Antibody Fv variants against a Pyramidobacter winged helix-turn-helix transcriptional regulator

Target, a winged helix-turn-helix transcriptional regulator from Pyramidobacter: MDQRDLQGCVAVFKAVAHPARLLILEALAQGELCACKIAELFPELDRTTVSKHLALMVEKNVLRVEKRGVNSYYSLGLTCLPGALECVRRALNGTPRGSADAPEQKCRCGCGGHKEDKK

Starting Fv, numbered sequentially along its heavy and light chains: VH: QVQLVQSGAEVKKPGASVKVSCKASGYTFTYYAMHWVRQAPGQGLEWMGYIYPSRGTTKYAQNFQDRVTMTRDTSISTAYMELSRLRSDDTAVYYCARGDPVTAGTGLAYWGQGTTVTVSS VL: DIVMSQSPSSLSASVGDRVTITCKSSQSLLLAILKRNYLAWYQQKPGKSPKLLIYWASSRASGVPDRFSGSGSGTDFTLTISSLQPEDFATYYCQQSLKLVTFGQGTKLEIK

Backbone model:
Amino acid sequence: MDQRDLQGCVAVFKAVAHPARLLILEALAQGELCACKIAELFPELDRTTVSKHLALMVEKNVLRVEKRGVNSYYSLGLTCLPGALECVRRALNGTPRGSADAPEQKCRCGCGGHKEDKK
Amino acid sequence: QVQLVQSGAEVKKPGASVKVSCKASGYTFTYYAMHWVRQAPGQGLEWMGYIYPSRGTTKYAQNFQDRVTMTRDTSISTAYMELSRLRSDDTAVYYCARGDPVTAGTGLAYWGQGTTVTVSS
Amino acid sequence: DIVMSQSPSSLSASVGDRVTITCKSSQSLLLAILKRNYLAWYQQKPGKSPKLLIYWASSRASGVPDRFSGSGSGTDFTLTISSLQPEDFATYYCQQSLKLVTFGQGTKLEIK
């Protein structure tokens, strides 16, 4: 792995190295969510904090964002990450190692009602 | 390390107001809601509300909605809870508390030392 | 409002006993998207601030001994102390944080 690949991997892992950002990955594994629905996952975080987490993850290409009217919809940019997180979680708990691949995404947002369920 | 340091004990008469402060250190004050929880002598924990420090937006428990005001000063990382029209049954220890970063704010892992407020004639 | 009910209100037990405290909510605390229950347990000793024991119904907070465990989902939750120690004399509270915040009324645990 050359130095550019190392720097890129470091940037991605830094971008997810936070409890809220790991939970956002887990939530988006099942499909896209709007910003308002993501904020509802963290009722005890300041909303600007949630927005900063989302912005960082988009900047590092971990997430993608699409503006639809007044709402922003977030989805996984690196679809392998939820599977990798599950692999780590299982190893830490002593369960057999599973697949690192992320499940196929689908939209569950209630704010605007959008579905991107794909095979 | 996270610390929440509250103002000292207060004695008040019925009808007065009290304002308790909570100075936060060891974390970015604007990232987490600050909760206020009280406990009357021999009684359980009663949630009063929380404030989101960056914009100062608040959510209050219904039974405090008309008497409580939560504010903050982000320049000194301090949250405030003011309770007005005090009654003798407002005698309690008042706590500030913050959520756990491991759970992205769920679960109140950090608590101030408590501020005793006594309301008596 | 989500109402939280604890049972029993008080309990006496001996060192080494297995102790179970229950908590029931008037609405499900399960957030389906994360498959997490927004339920926490606290220990409070006289004159002290509460201490977080359990979050997400079953995850132990940092520094909490293994004898404390949480279980349950939806509306029914249990805190278990597998082998009671003298320092476990305290009052225990459950708390929901799905819709604002509500505490249970508490369970006072007395050591015989």
């Amino acid at each position: 792995m050359d130095q550019r690949d190392l720097q890129g991997c470091v940037a991605v892992f830094k971008a997810v190295a936070h409890p809220a950002r790991l939970l956002i990955l887990e939530a988006l594994a099942q499909g896209e969510l709007c910003a308002c629905k993501i904020a509802e996952l963290f009722p005890e975080l300041d909303r600007t904090t949630v927005s900063k987490h989302l912005a960082l993850m988009v900047e590092k290409n971990v997430l993608r964002v699409e503006k639809r009217g007044v709402n922003s919809y977030y989805s996984l940019g690196l679809t392998c990450l939820p599977g990798a997180l599950e692999c780590v979680r299982r190893a830490l708990n002593g369960t057999p190692r599973g697949s690192a691949d992320a499940p196929e995404q689908k939209c569950r947002c209630g704010c605007g009602g959008h579905k991107e369920d794909k095979k | 390390q996270v610390q929440l340091v509250q103002s000292g004990a207060e004695v008040k008469k019925p009808g007065a107001s009290v304002k308790v402060s909570c100075k936060a250190s060891g974390y970015t004050f604007t990232y987490y809601a600050m909760h206020w929880v009280r406990q009357a002598p021999g009684q359980g924990l009663e949630w009063m509300g929380y404030i989101y420090p960056s914009r100062g937006t608040t959510k209050y428990a219904q039974n405090f909605q008309d008497r409580v005001t939560m504010t903050r000063d982000t320049s000194i990382s301090t949250a405030y809870m003011e309770l007005s029209r005090l009654r003798s049954d407002d005698t309690a220890v008042y706590y500030c508390a913050r959520g756990d970063p491991v759970t992205a704010g769920t679960g109140l892992a950090y608590w101030g030392q408590g501020t005793t407020v006594t309301v008596s004639s | 409002d989500i109402v939280m009910s604890q049972s029993p209100s008080s309990l006496s037990a001996s060192v080494g006993d297995r102790v179970t405290i229950t908590c029931k909510s008037s609405q499900s605390l399960l957030l389906a998207i994360l498959k997490r229950n927004y339920l926490a347990w606290y220990q409070q000793k006289p004159g002290k601030s509460p201490k977080l024991l359990i979050y997400w119904a079953s995850s132990r907070a940092s520094g909490v001994p293994d004898r404390f465990s949480g279980s349950g989902s939806g509306t029914d939750f249990t805190l278990t102390i597998s082998s009671l120690q003298p320092e476990d004399f305290a009052t225990y509270y459950c708390q929901q944080s799905l819709k604002l915040v509500t505490f249970g009324q508490g369970t006072k645990l007395e050591i015989k």

All structures and binding effects described here came from computation rather than measurement.

1. Heavy p.Tyr31Glu/p.Tyr52Phe/p.Thr106Ile made predicted binding stronger than that of the starting Fv. Heavy Glu31 kept the backbone hydrogen bonds to target Asp46 and Thr49 but gave up packing against Thr49. Lacking the hydroxyl, heavy Phe52 lost a hydrogen bond to the target Pro43 backbone, while its ring stayed against Leu45 and Asp46 and reached Arg47. Heavy Ile106 lost a backbone hydrogen bond to target Glu44. These contacts did not readily explain the gain, and no single change could be credited. This mutant became the template.

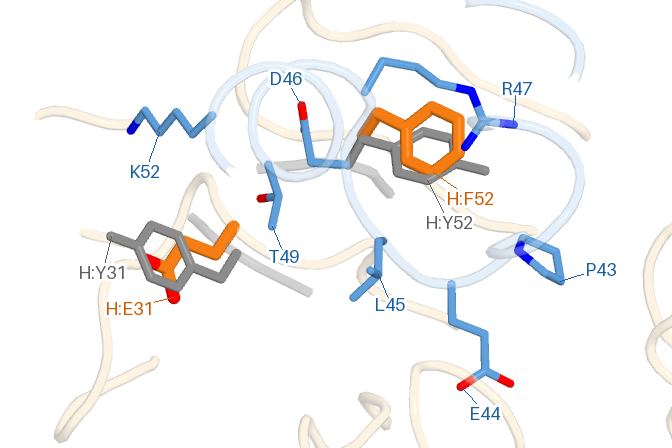
Heavy p.Tyr31Glu/p.Tyr52Phe near target Pro43 to Arg47 and Thr49, with old side chains gray, new ones orange and target residues blue. In every panel, a dashed line is a polar contact in that particular model; the text counts only contacts that most of the models share.

2. Carrying heavy p.Pro53Arg, the Fv was predicted to bind far worse than the template. The CDR-H2 proline had only grazed target Asp46. Arginine hydrogen-bonded to target Thr49, but the pose shifted, exchanging several packing contacts for others. Proline's rigidity probably helped shape the loop, and it was retained.

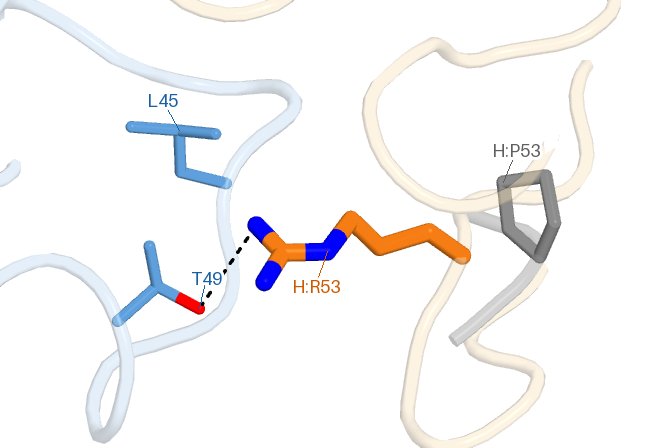
Heavy p.Pro53Arg near target Leu45 and Thr49, with the old binder superimposed on the new pose.

3. Grafting heavy p.Tyr50Phe/p.Gly99Ser and light p.Ile33Trp onto the template greatly loosened its modelled grip. Both heavy positions remained in marginal contact with the target loop at Pro43 and Glu44. Light Trp33 kept the isoleucine's contact with target Leu33, traded Ala27 for Lys37 and hydrogen-bonded to Glu40. The bulky indole or the loss of glycine's flexibility may have been costly, but neither was tested alone. The template stood.

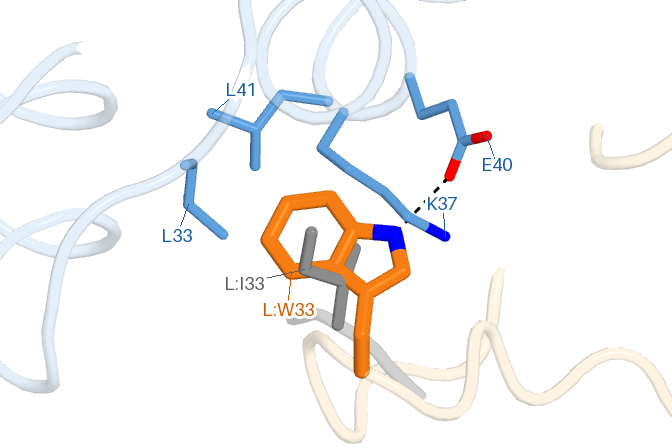
Light p.Ile33Trp near target Leu33, Lys37, Glu40 and Leu41, with the old binder superimposed on the new pose.

4. Heavy p.Thr57Asp rendered the Fv a more potent binder than the template, according to the prediction. Neither residue at this CDR-H2 position touched the target consistently, so direct contacts offered no explanation. Longer-range attraction between the new carboxylate and target Arg47 was one possibility. The change was carried forward.

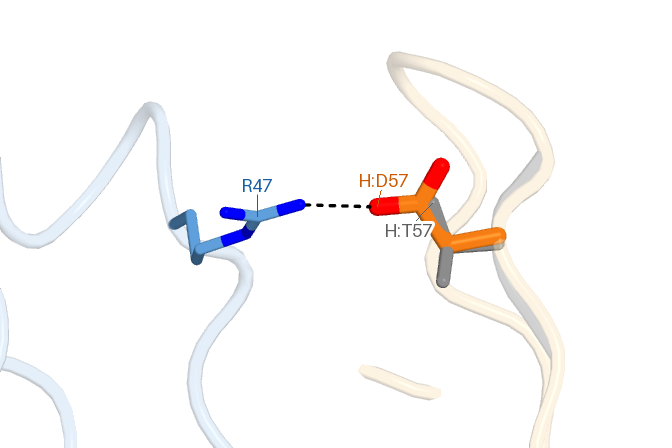
Heavy p.Thr57Asp, shown with target Arg47.

5. When light p.Tyr38Trp was assessed, the mutant fell far short of the template in predicted binding. The CDR-L1 tyrosine had hydrogen-bonded to the backbone of target Leu41 and rested against Pro43. Tryptophan touched both but made no hydrogen bond, and heavy Ser54 also lost contacts with target Asp46 and Thr48. The larger ring apparently could not replace a well-placed hydroxyl, and tyrosine stayed.

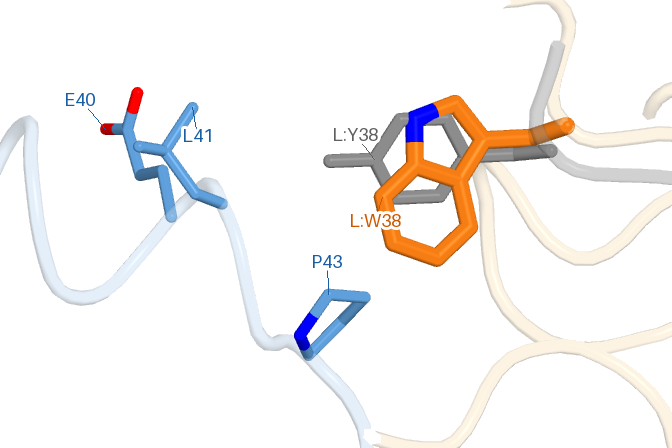
Light p.Tyr38Trp beside target Glu40, Leu41 and Pro43.

6. Light p.Leu31Glu strengthened computed binding. Where leucine had merely brushed target Leu41, glutamate packed against it. Nearby, light Ile33 gained contacts with target Lys37 and Leu41, while heavy Ser54 gained a hydrogen bond to target Thr48. A negative charge near target Lys37 may have helped CDR-L1 settle, although no salt bridge appeared. This mutant became the template.

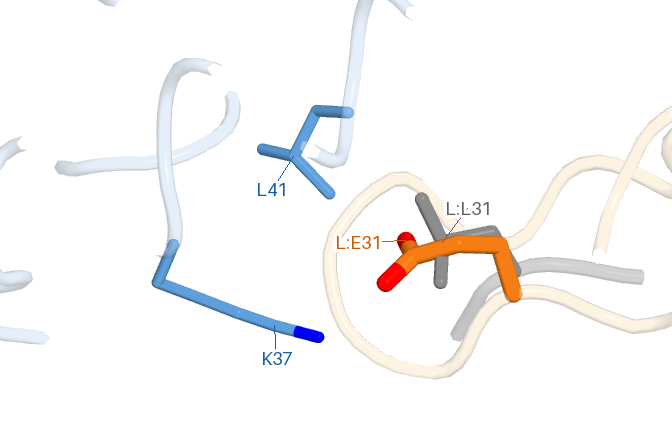
Light p.Leu31Glu beside target Lys37 and Leu41.

7. With light p.Lys35Gln, the Fv was expected to bind much like the template. Lysine had made only glancing contact with target Gln30, and glutamine made no lasting contact, suggesting that the positive charge contributed little. The change was not kept.

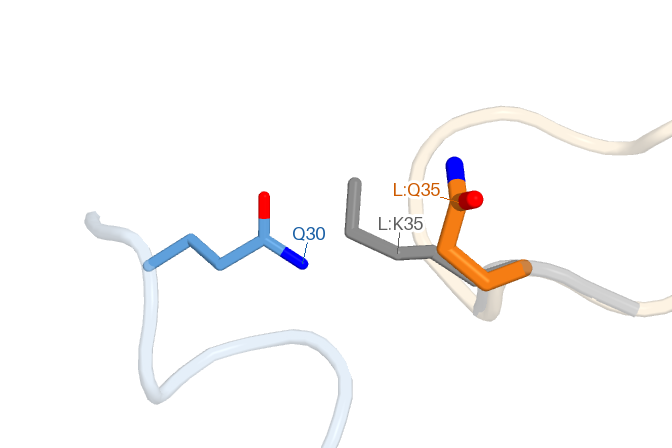
Light p.Lys35Gln, shown with target Gln30.

8. Introducing heavy p.Gly105Gln into the template left its predicted grip essentially unchanged. The CDR-H3 glycine had skimmed target Pro43 and Glu44, whereas glutamine packed against Leu23 and Phe42 and hydrogen-bonded to the Leu41 backbone. Light Leu34, however, lost its contact with target Leu23. That loss, or the cost of ordering a flexible side chain, may have offset the gains. Glycine remained.

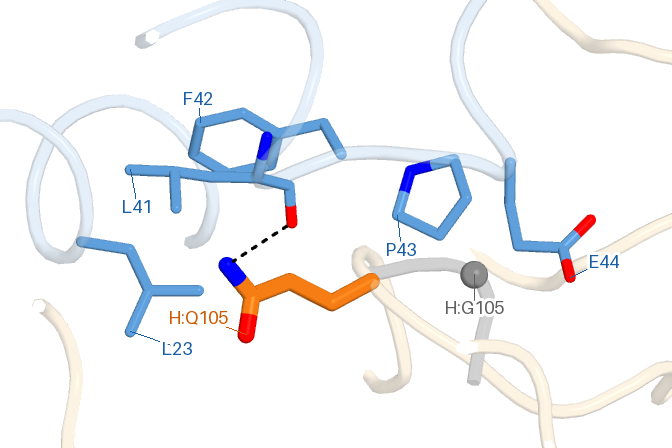
Heavy p.Gly105Gln near target Leu23 and Leu41 to Glu44.

9. Heavy p.Asp100Leu was predicted to render the Fv less potent at binding than the template. Aspartate had no stable target contact, and leucine scarcely reached target Glu44. Heavy Gly99 gained a backbone hydrogen bond to that glutamate, but heavy Glu31 lost its bond to target Thr49, and light Leu34 and Tyr38 lost packing against target Leu23 and Pro43, respectively. The aspartate, which was retained, may have supported the interface indirectly by shaping CDR-H3.

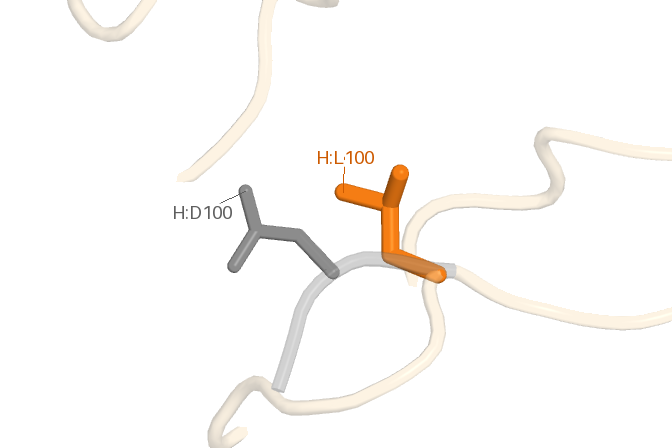
Heavy p.Asp100Leu, with no target residue near enough to be drawn.

10. On assessment, heavy p.Tyr32Arg performed about like the template in modelled binding. Arginine lay against target Leu45 as tyrosine had, plausibly through its aliphatic stem. Heavy Phe52 gained contact with target Glu44, while heavy Ser54 lost its hydrogen bonds to target Asp46 and Thr48, suggesting that those bonds were not essential. The template was unchanged.

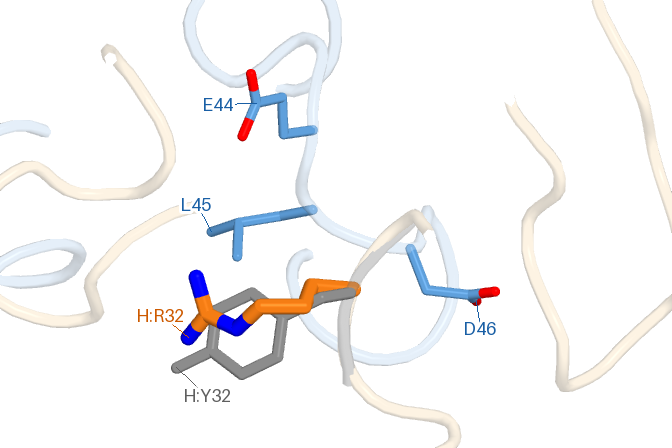
Heavy p.Tyr32Arg beside target Glu44, Leu45 and Asp46.

11. Heavy p.Glu31Ile/p.Arg55Gln/p.Ala104Phe made predicted binding weaker. Heavy Ile31 preserved the backbone hydrogen bonds and added packing against target Thr49, and heavy Gln55 touched target Thr48 as arginine had. Heavy Phe104 met target Pro19 in place of the alanine's partner, Phe42, and light Leu34 lost contact with target Leu23. The ring may have been too large for the alanine's niche, though the two lost charges could also have mattered. None of the changes was kept.

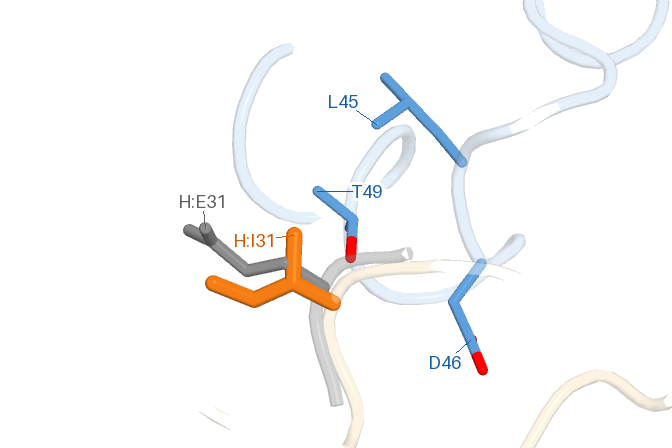
Heavy p.Glu31Ile beside target Leu45, Asp46 and Thr49.

12. Bearing light p.Lys35Thr, the Fv bound about as well as the template in the prediction. Threonine gave up the lysine's faint contact with target Gln30 and, like glutamine before it, found no steady partner. The position again seemed peripheral, and lysine stayed.

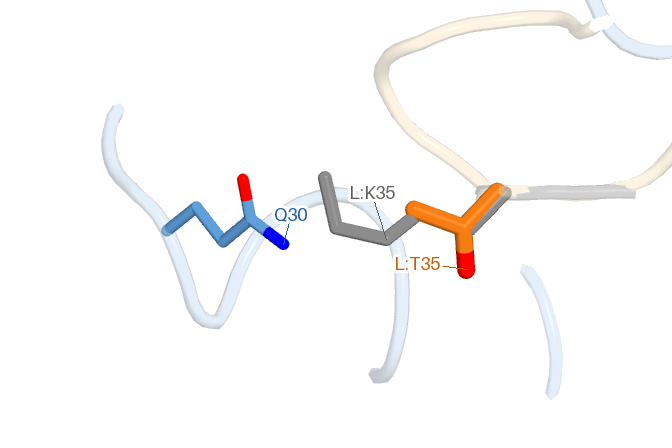
Light p.Lys35Thr, shown with target Gln30.

13. Adding heavy p.Glu31Ala and light p.Ile33Trp/p.Leu34Ile to the template loosened its computed grip. Heavy Ala31 kept the backbone hydrogen bonds. Light Trp33 held on to target Ala27 and Leu33 but left Lys37 and Leu41 for Gln30 and Gly31. Light Ile34 retained target Leu23 while losing Glu26, Ala27 and Leu41. Elsewhere, light Glu31 formed a salt bridge with target Lys37, and heavy Ser54 lost its hydrogen bonds. Poorer packing around target Leu41 was a plausible cause, though no change was isolated. The mutant was set aside.

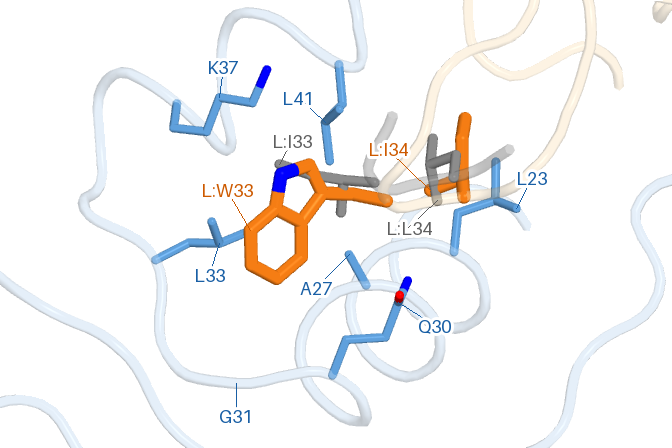
Light p.Ile33Trp/p.Leu34Ile among target Leu23, Ala27, Gln30, Leu33, Lys37 and Leu41.

14. Heavy p.Tyr32Lys left the Fv about as potent a binder as the template, by prediction. Lysine maintained the packing against target Leu45, and heavy Gly99 gained a backbone hydrogen bond to target Glu44. As with arginine, a long aliphatic stem seemed able to stand in for the ring. The template kept its tyrosine.

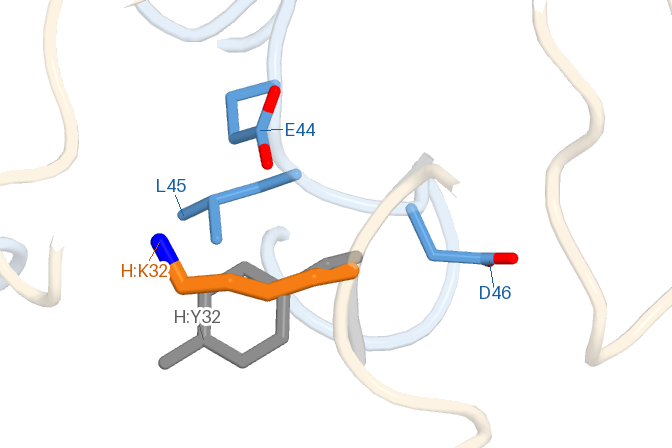
Heavy p.Tyr32Lys beside target Glu44, Leu45 and Asp46.

15. Assessed together, heavy p.Ala33His/p.Phe52Arg/p.Ala104Trp underperformed the template by a wide margin in predicted binding. Heavy His33 kept the backbone hydrogen bond with target Glu44 and added bonds to the Pro43 and Leu45 backbones. Heavy Arg52 lost the ring's packing against target Leu45 and Asp46 and brought a positive charge close to Arg47. Heavy Trp104 contacted target Pro19 and Leu23 instead of Phe42. Charge repulsion and displaced packing may together have outweighed the new bonds. The template stood.

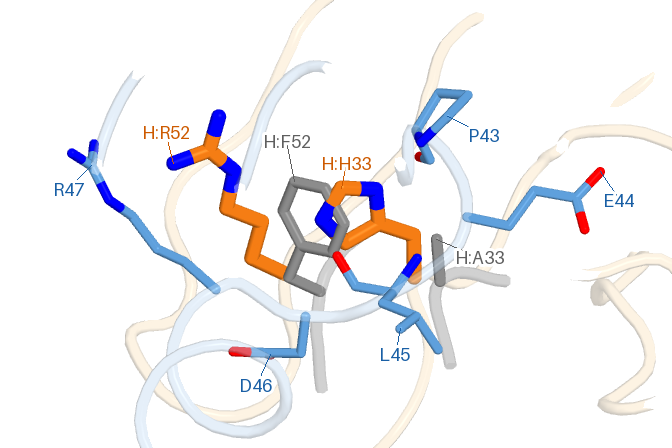
Heavy p.Ala33His/p.Phe52Arg along target Pro43 to Arg47.

16. Heavy p.Gly99Asp/p.Pro101Ala with light p.Ile33Glu made modelled binding far weaker. Heavy Asp99 put a negative charge against target Glu44, which glycine had only grazed, and heavy Ala101 lost the proline's slight contacts with target Pro19 and Glu44. Light Glu33 lacked the isoleucine's contact with target Ala27. Heavy Glu31 and Tyr32 also lost their hold on target Leu45, Asp46 and Thr49. Repulsion may have unseated the target's acidic loop, although the other changes could have contributed. None was carried forward.

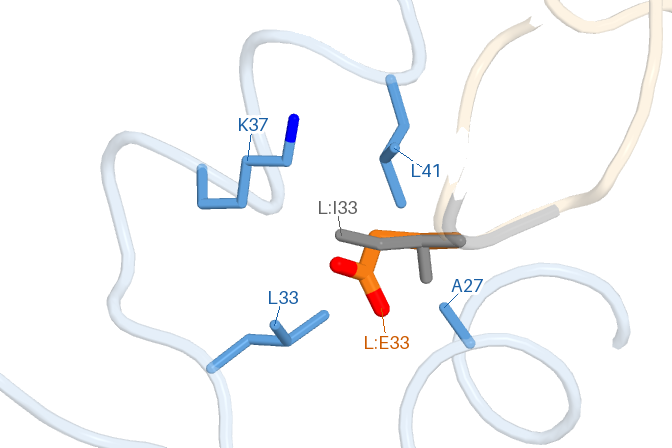
Light p.Ile33Glu among target Ala27, Leu33, Lys37 and Leu41.

The best design overall was mutant 6, which combined heavy p.Tyr31Glu/p.Tyr52Phe/p.Thr57Asp/p.Thr106Ile with light p.Leu31Glu. It was predicted to bind far better than the starting Fv, through a confidently modelled interface.

Its sequence: VH: QVQLVQSGAEVKKPGASVKVSCKASGYTFTEYAMHWVRQAPGQGLEWMGYIFPSRGDTKYAQNFQDRVTMTRDTSISTAYMELSRLRSDDTAVYYCARGDPVTAGIGLAYWGQGTTVTVSS VL: DIVMSQSPSSLSASVGDRVTITCKSSQSLLEAILKRNYLAWYQQKPGKSPKLLIYWASSRASGVPDRFSGSGSGTDFTLTISSLQPEDFATYYCQQSLKLVTFGQGTKLEIK

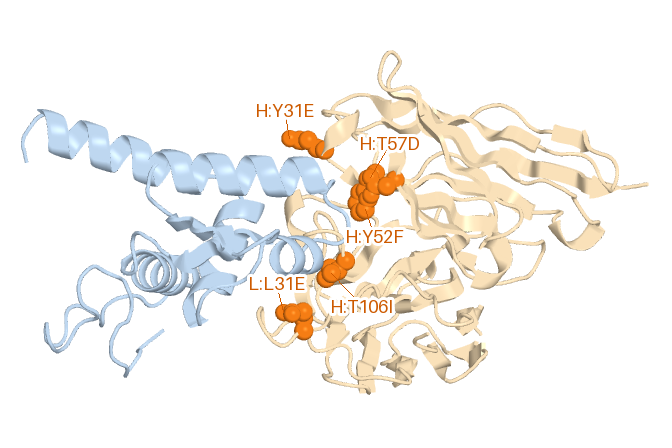
The whole final complex, with the target pale blue, the binder pale orange and side chains that differ from the start as orange spheres.

The predictions favored a binder that held two neighboring target surfaces. Along target Phe42 to Thr49, heavy Glu31 and Ala33 supplied backbone hydrogen bonds, heavy Phe52 offered an uncharged ring, and heavy Ser54 and Arg55 met target Thr48. Heavy position 32 covered target Leu45 about equally well with tyrosine, arginine or lysine. Heavy Pro53, Asp57 and Asp100 were preferred despite making little or no direct contact. Small residues seemed best at heavy 99 and 104, though that evidence came only from combined changes.

On the largely helical surface from target Leu23 to Leu41, the predictions favored aliphatic side chains at light 33 and 34, glutamate at light 31, and a tyrosine at light 38 bonded to the target backbone. Light Arg36 paired with target Glu26 and light Trp56 covered target Leu23, but neither was varied. Light 35 and heavy 105 tolerated the substitutions tried without benefit. The modelled results argued against tryptophan at light 38 and, less directly, against bulky rings at light 33 or heavy 104, negative charge beside target Glu44, and positive charge beside target Arg47. Extra contacts alone did not improve predicted binding when they came at the expense of the existing fit.